# Reshaping a nanobody interface with a YkuS family protein

The starting design is a 113-residue nanobody (VHH) modelled against a YkuS family protein from Desulfotomaculum copahuensis. No binder described here has been made or assayed, so all structures and binding effects are computed.

Target: MTMKKIAVEDGLAAVRDLLLENGYQVTGPAGAGTADAIVVTGLDNNMMNRQDIASRAVVIEASGKTPREVLSRIQEIS

Starting nanobody: DVQLQASGGGSVQAGGSLRLSCVASQNLFNFFILGWYRQVPGSQRERVALIVGATTLYAGSVEGRFTISRDNAKNSIYLQMNNLKPEDSAVYYCRAGSSPSYWGQGTQVTVSS

Numbering runs sequentially along each chain, without an antibody scheme. In the binder's CDR1, Phe32 lies against target Ala7, Val8, Glu9, Gly28, Pro29, Ala32, Ile38 and Val40, with Ile33 also on Val40. In CDR2, Leu50, Val52, Leu57 and Tyr58 meet target Leu43, Ile38 and Val59, Met48, and Arg50, respectively, while Thr55 hydrogen-bonds to target Ser55. In CDR3, Arg95 and Ser98 hydrogen-bond to the target's Gly42 backbone and Glu9.

Each candidate is built from and compared with the parent, the best design so far. Substitutions always refer to the binder.

## Candidate 1

Ile33Arg with Thr55Trp gives a poorer predicted binder, with no reliable pose. The pair puts a charge where isoleucine meets target Val40, and a bulky ring where threonine bonds to target Ser55. Either could disturb the fit, and the parent stays.

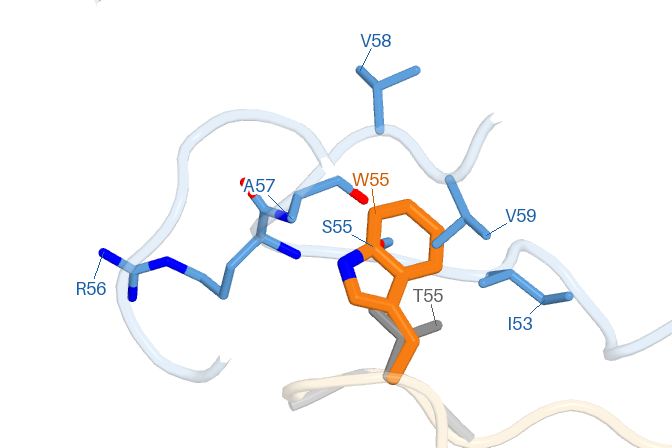
Thr55Trp is overlaid on the parent's pose near target Ser55, Ala57 and Val59, with the old side chain gray, the new one orange and target residues blue. The close-ups each come from a single predicted structure, whose polar contacts are dashed; the text goes by what most predictions agree on, which may be fewer bonds.

## Candidate 2

With Gly53Asn and Ala54Gly in CDR2, the modelled interface deteriorates and its placement becomes uncertain. Both original residues only graze the target around Gly33. Contacts explain little here, although moving a glycine may change the loop's preferred shape.

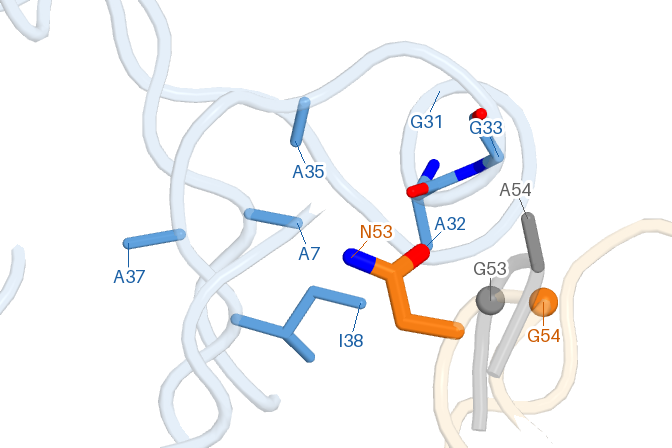
Gly53Asn and Ala54Gly are overlaid on the parent's pose beside target Ala32, Gly33 and Ile38.

## Candidate 3

Phe32Leu, Arg95His and Ser99Thr together are predicted to be damaging. Leucine offers less surface to the target patch around Val8 and Ile38, and histidine may not reach the target's Gly42 backbone. Ser99 has little contact to lose. Without a dependable pose, these remain conjectures.

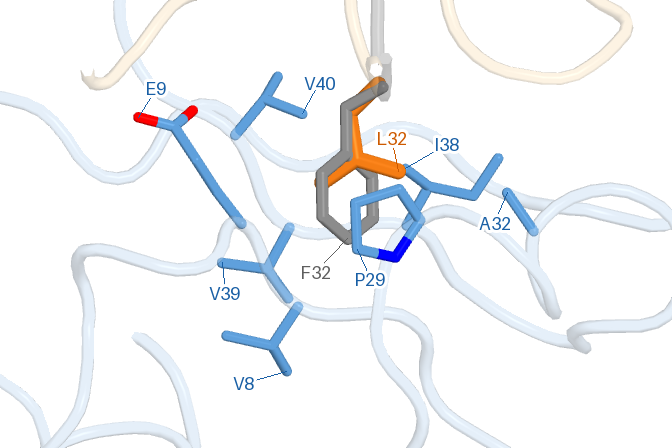
Phe32Leu is shown among target Val8, Glu9, Pro29, Ile38 and Val40.

## Candidate 4

Thr55Val and Tyr58Thr yield a better predicted binder, which becomes the parent. Valine, shaped like threonine but nonpolar, gives up the bond to target Ser55 and rests against target Arg50, Ala57 and Val59. Thr58 exchanges tyrosine's contact with target Arg50 for one with Gln51, and its backbone hydrogen-bonds to that of target Asn49. Binder Ile33 now meets target Leu43. Nonpolar packing and backbone pairing plausibly both help.

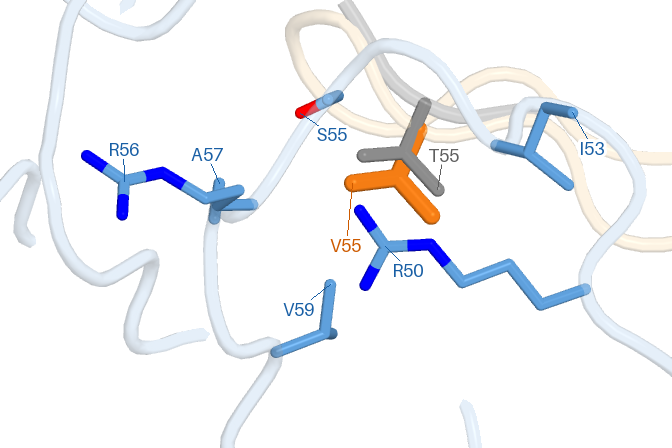
Thr55Val is shown with target Arg50, Ser55, Ala57 and Val59.

## Candidate 5

When Val55Asn and Thr56Asn are introduced, the modelled interface deteriorates. Asn55 bonds to the backbone of target Ala57 but abandons valine's packing. Asn56 loses threonine's backbone pairing with target Gln51 and merely brushes Arg50. The new hydrogen bond apparently does not repay these losses.

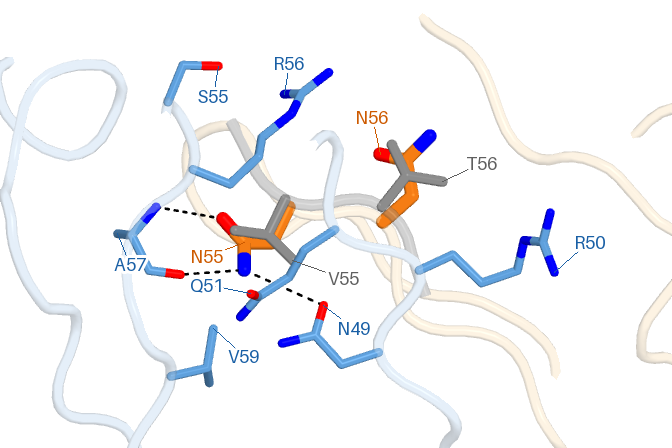
Val55Asn and Thr56Asn are shown near target Arg50, Gln51, Ala57 and Val59.

## Candidate 6

Thr58Met combined with Ser98His is predicted to be severely damaging, and no convincing pose emerges. Thr58 pairs with the target's Asn49 backbone, and Ser98 bonds to target Glu9. Both replacements are larger and could upset these short-range interactions, but their effects cannot be separated.

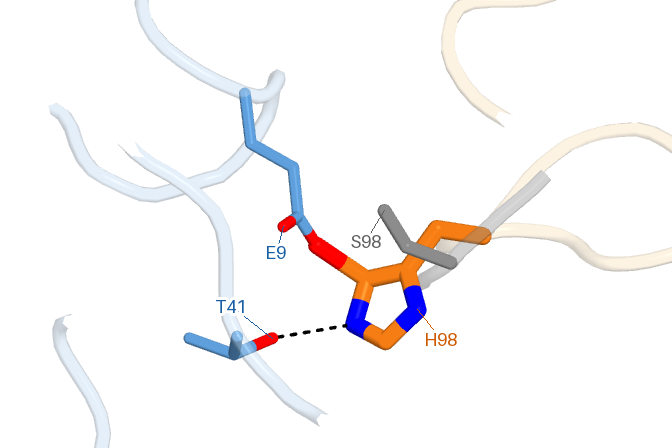
Ser98His is shown beside target Glu9 and Thr41.

## Candidate 7

Phe31Val, Thr58Arg and Arg95Thr make a poorer predicted binder. Arg58 preserves the backbone pairing with target Asn49 and the contact with Gln51, so that pairing does not require threonine. Position 31 still skims target Pro29, and Thr95 loses only a faint touch on target Gly42. Binder Arg47 and Thr56 even gain hydrogen bonds, leaving the decline unexplained by contacts.

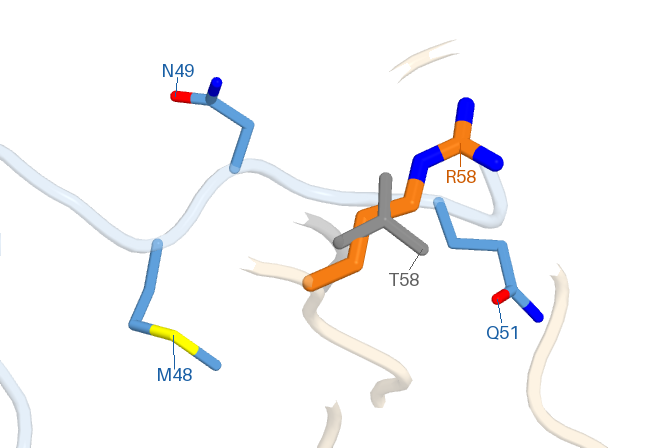
Thr58Arg is shown alongside target Met48, Asn49 and Gln51.

## Candidate 8

Pairing Phe32Met with Thr58Asp is predicted to be damaging. Methionine covers most of phenylalanine's patch, though not target Gly28 or Ala32. Aspartate loses both the backbone bond to target Asn49 and the packing on Gln51. It has a low preference for extended strands, which may account for the broken pairing.

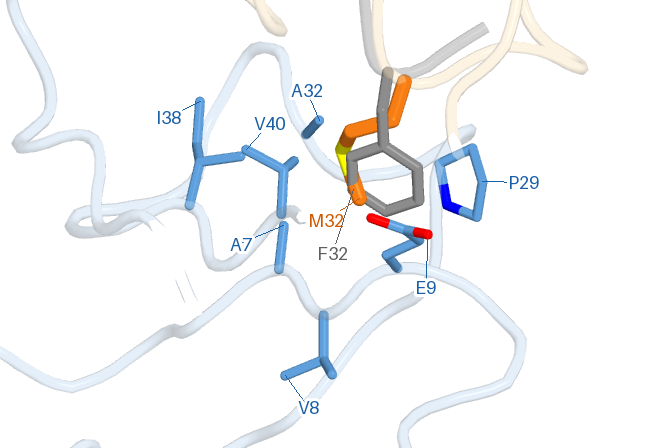
Phe32Met is shown among target Ala7, Val8, Pro29, Ile38 and Val40.

## Candidate 9

With Val52Thr, Gly53Ala and Thr58Pro, the modelled interface deteriorates sharply and no pose is trustworthy. Thr52 brings a hydroxyl toward the nonpolar target residues Ile38 and Val59, while Ala53 restricts the loop. Proline, lacking a backbone NH, could disrupt pairing with target Asn49. Any of these may contribute.

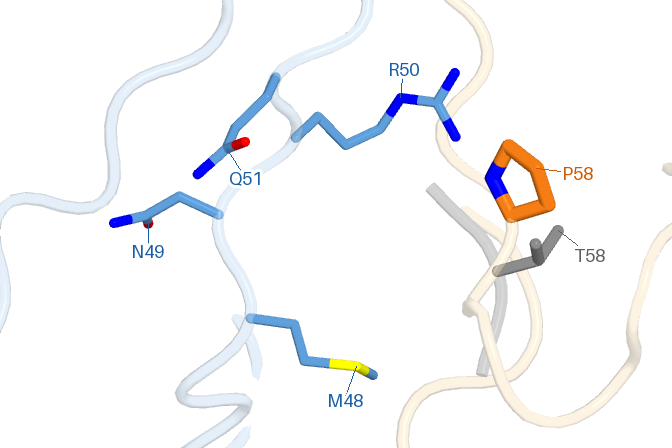
Thr58Pro is shown next to target Met48, Asn49, Arg50 and Gln51.

## Candidate 10

Val52Gly and Arg95Gln produce a much poorer predicted binder that lacks a settled pose. Glycine removes the side chain lying against target Ile38 and Val59. Since Arg95 hardly reaches target Gly42 in this parent, lost nonpolar packing is the likelier cause.

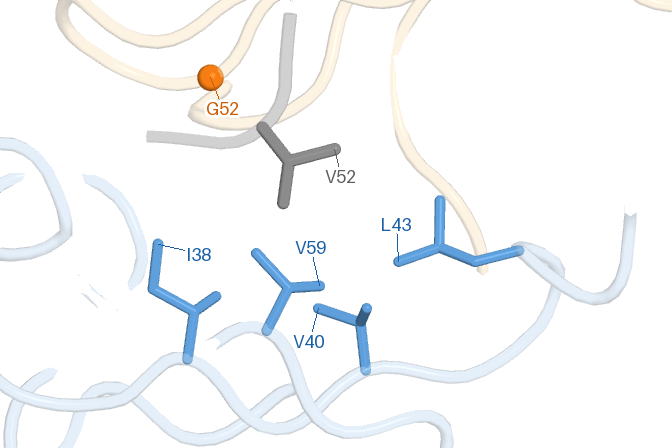
Val52Gly is overlaid on the parent's pose near target Ile38, Val40, Leu43 and Val59.

## Candidate 11

Phe32Met, Ile33Gln and Thr56Lys are predicted to be strongly advantageous, and all three are carried forward. Met32 retains most of the original patch. Whereas Ile33 only leans on target Leu43, Gln33 lies over target Val40 and hydrogen-bonds to Glu9 and the Thr41 backbone. Glutamine seems well suited to this border between nonpolar and polar surface.

Lys56 keeps the backbone pairing with target Gln51 and adds packing and a backbone hydrogen bond with target Asp52. Binder Val52 also reaches target Val40, and Arg47 bonds to the target's Gly42 backbone. No substitution earns sole credit, but Met32's presence here suggests that Asp58 was the main liability in candidate 8.

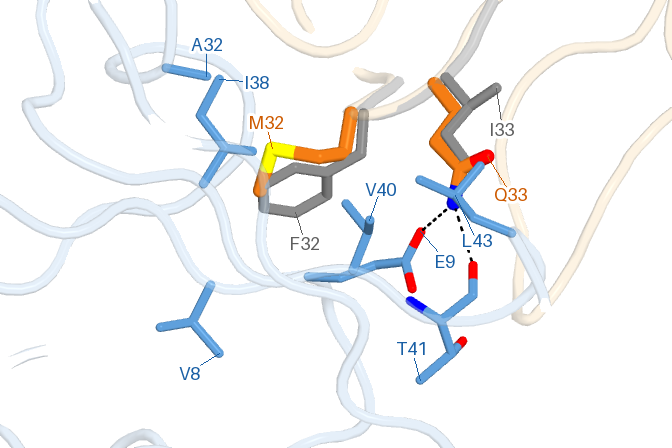
Phe32Met and Ile33Gln are shown with target Val8, Glu9, Ile38, Val40 and Thr41.

## Candidate 12

Asn30Ile, Gln33Leu and Val55Met give a far poorer predicted binder, with no credible pose. Leucine cannot reproduce glutamine's bonds to target Glu9 and Thr41, and methionine may be too long for valine's place by target Ala57 and Val59. Asn30 is peripheral, just skirting target Pro29.

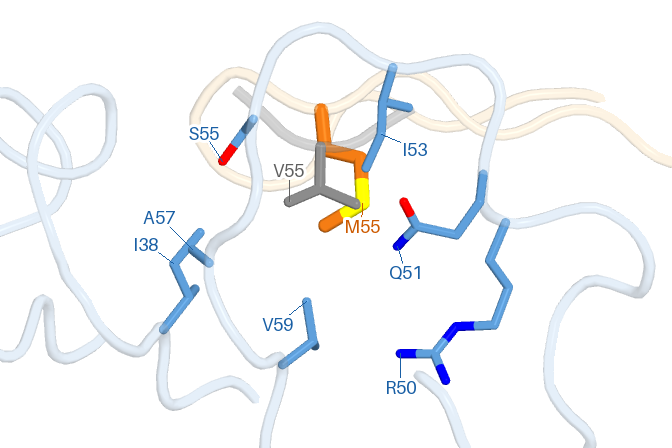
Val55Met is shown near target Arg50, Ser55, Ala57 and Val59.

## Candidate 13

After Leu50Ser and Leu57Val, the modelled interface deteriorates markedly. Both leucines rest on target Met48, and Leu57 also on Arg50. Ser50 makes no lasting contact, and Val57 meets target Asn49 instead. Binder Thr67 and Ile68 also lose hold of target Gln51, suggesting that the leucines help seat this whole stretch.

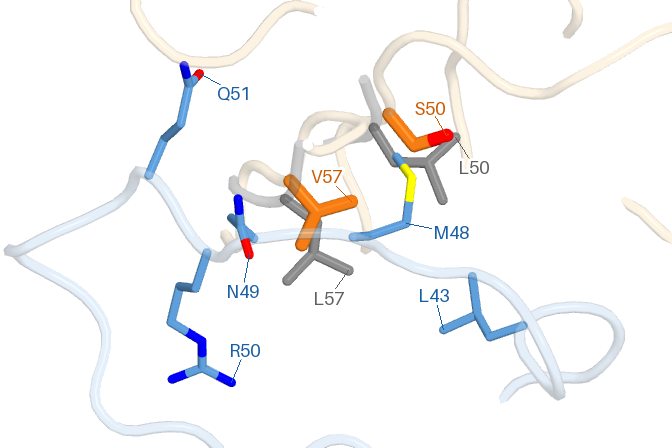
Leu57Val and Leu50Ser are shown with target Leu43, Met48, Asn49 and Arg50.

## Candidate 14

With Phe29Asp and Phe31Tyr, the modelled interface improves, and this candidate becomes the parent. Position 29 keeps its backbone pairing with target Ala30, and position 31 still only brushes target Pro29. Binder Met32 trades target Gly28 for Val40, while Lys56 gains packing on target Gln51 but loses its bond to Asp52. These shifts do not clearly explain the gain; more polar residues may simply suit the rim.

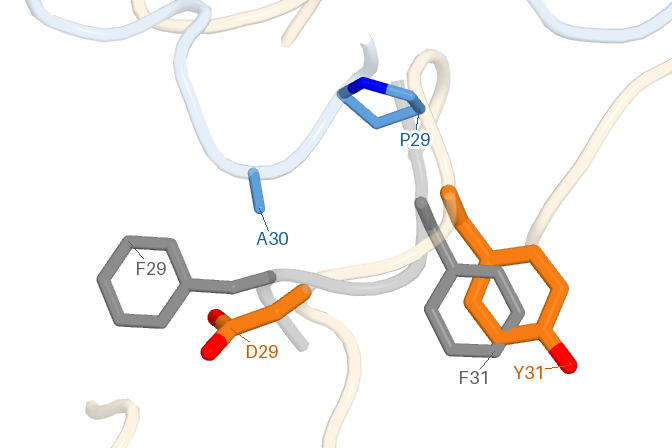
Phe29Asp and Phe31Tyr are shown beside target Pro29 and Ala30.

## Candidate 15

Asp29Tyr with Met32Ile is predicted to be damaging. Tyr29 loses the backbone pairing with target Ala30. Ile32 retains target Glu9 and Pro29 but no longer reaches Ala7, Val8, Ile38 or Val40. A shorter side chain, branched near the backbone, probably cannot extend into this patch as methionine does.

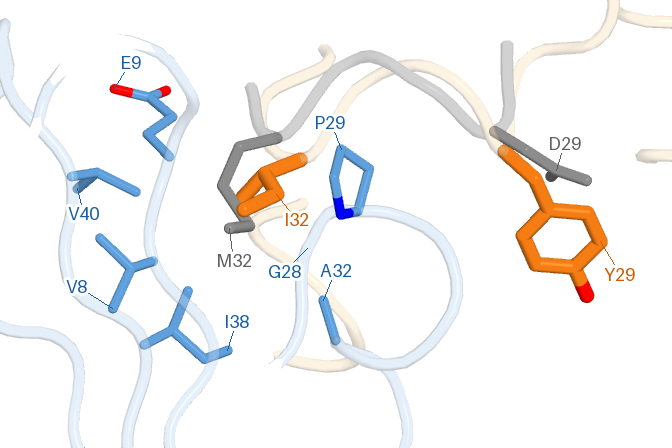
Met32Ile and Asp29Tyr are shown near target Val8, Glu9, Pro29, Ile38 and Val40.

## Candidate 16

Tyr31Lys and Met32Trp result in a much poorer predicted binder whose position is unresolved. Tyr31 has little contact with the target, so suspicion falls on tryptophan, which may be too bulky for methionine's space between target Pro29 and Ile38.

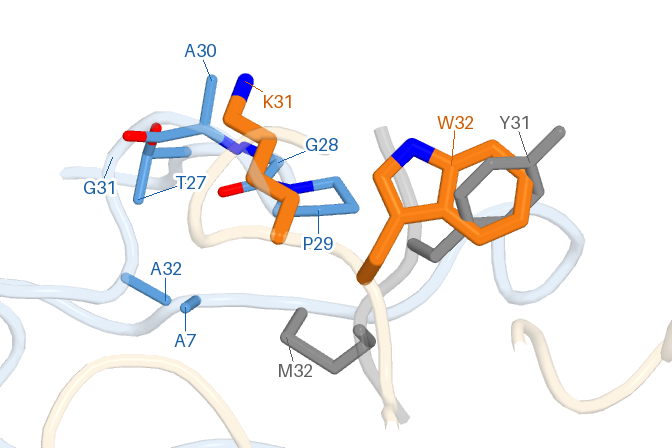
Met32Trp and Tyr31Lys are overlaid on the parent's pose near target Ala7, Gly28, Pro29 and Ala32.

## Candidate 17

Met32Arg together with Lys56Tyr is predicted to be highly damaging, again without a reliable pose. Arginine would bring a charge into a largely nonpolar patch, a cost that nearby target Glu9 may not offset. Tyrosine might also disturb the backbone pairing with target Gln51.

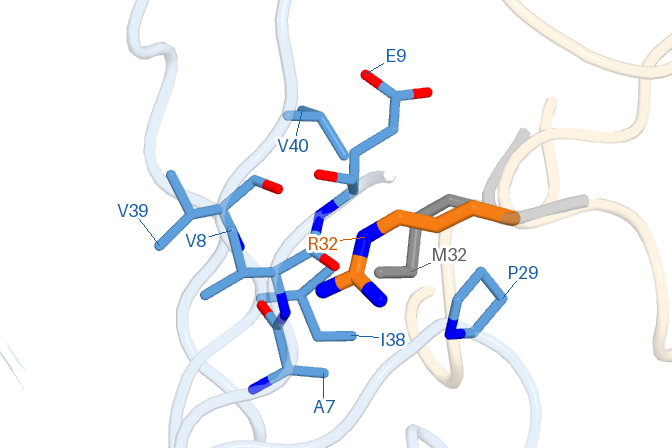
Met32Arg is overlaid on the parent's pose among target Ala7, Val8, Glu9, Ile38 and Val40.

## Candidate 18

With Met32Tyr and Leu57Gly, the modelled interface deteriorates greatly. Tyr32 hydrogen-bonds to target Asp10 and the Val8 backbone but leaves Ala7, Ile38 and Val40. Gly57 gives up the packing on target Met48 and Arg50, and binder Gly60 loses its backbone pairing with target Met47. As in candidate 5, new polar bonds seem a poor exchange for lost packing.

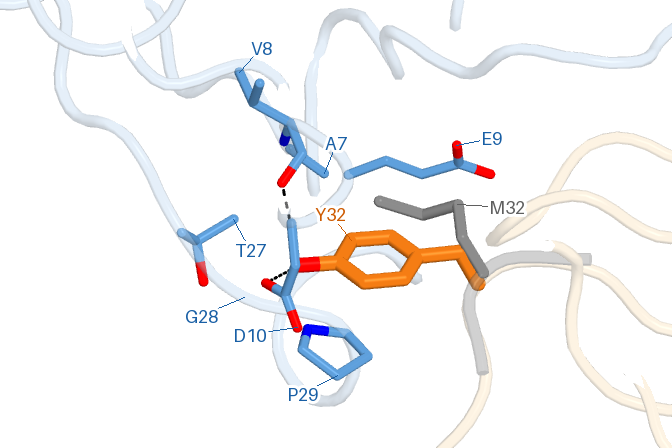
Met32Tyr is shown with target Val8, Glu9, Asp10, Gly28 and Pro29.

## Candidate 19

Leu57Phe and Ser98Tyr make a far poorer predicted binder. Phe57 keeps target Met48 and Arg50 and adds Leu43 and Val59, but binder Leu50 and Val52 lose target Met48 and Val40, respectively, perhaps through crowding. Tyr98 rests on target Thr41 and Gly42 and forfeits serine's bond to Glu9. Larger side chains thus make new contacts while older ones disappear.

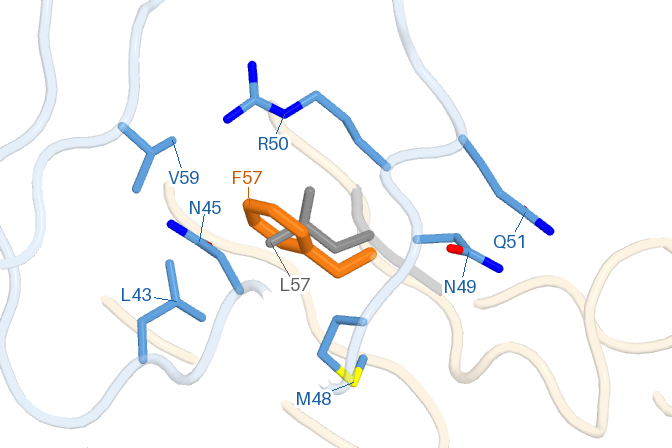
Leu57Phe is shown among target Leu43, Met48, Arg50 and Val59.

## The final design and what the target favors

Candidate 14 is the best overall, a far better predicted binder than the starting design, with a confidently modelled interface. It carries Phe29Asp, Phe31Tyr, Phe32Met, Ile33Gln, Thr55Val, Thr56Lys and Tyr58Thr.

Final nanobody: DVQLQASGGGSVQAGGSLRLSCVASQNLDNYMQLGWYRQVPGSQRERVALIVGAVKLTAGSVEGRFTISRDNAKNSIYLQMNNLKPEDSAVYYCRAGSSPSYWGQGTQVTVSS

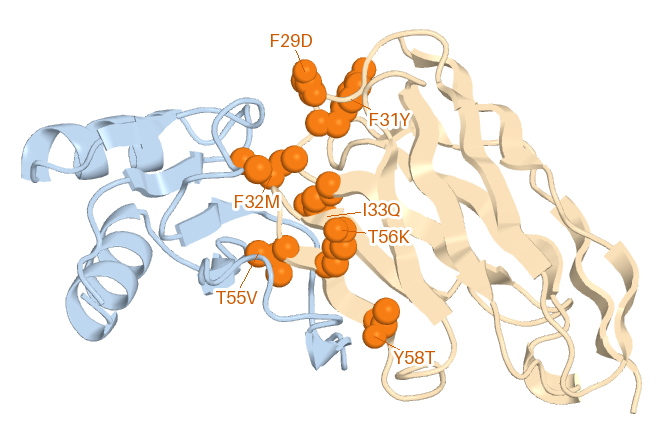
The final complex is shown with the target pale blue, the binder pale orange and the side chains that differ from the start as orange spheres.

Because substitutions came in groups, preferences at single positions are inferences. The predictions favor a nonpolar side chain with sufficient reach, such as methionine, at binder position 32, against target Ala7, Val8, Ile38 and Val40. They also favor moderately sized aliphatic residues in CDR2: Leu50 and Leu57 on target Met48, Val52 on target Val40, Leu43 and Val59, and Val55 on target Ala57 and Val59.

Around this packing, the models favor well-placed hydrogen bonds. Binder Gln33 and Ser98 engage target Glu9, and Arg47 engages the target's Gly42 backbone. The backbones of binder Lys56, Thr58 and Gly60 pair with target Gln51, Asn49 and Met47, while that of Asp29 pairs with target Ala30.

The predictions argue against charged, very bulky or short branched residues at binder position 32, against shrinking positions 50, 52 or 57, and against enlarging 55, 57 or 98. They also disfavor aspartate or proline at 58, and trading nonpolar packing or backbone pairing for an isolated hydrogen bond.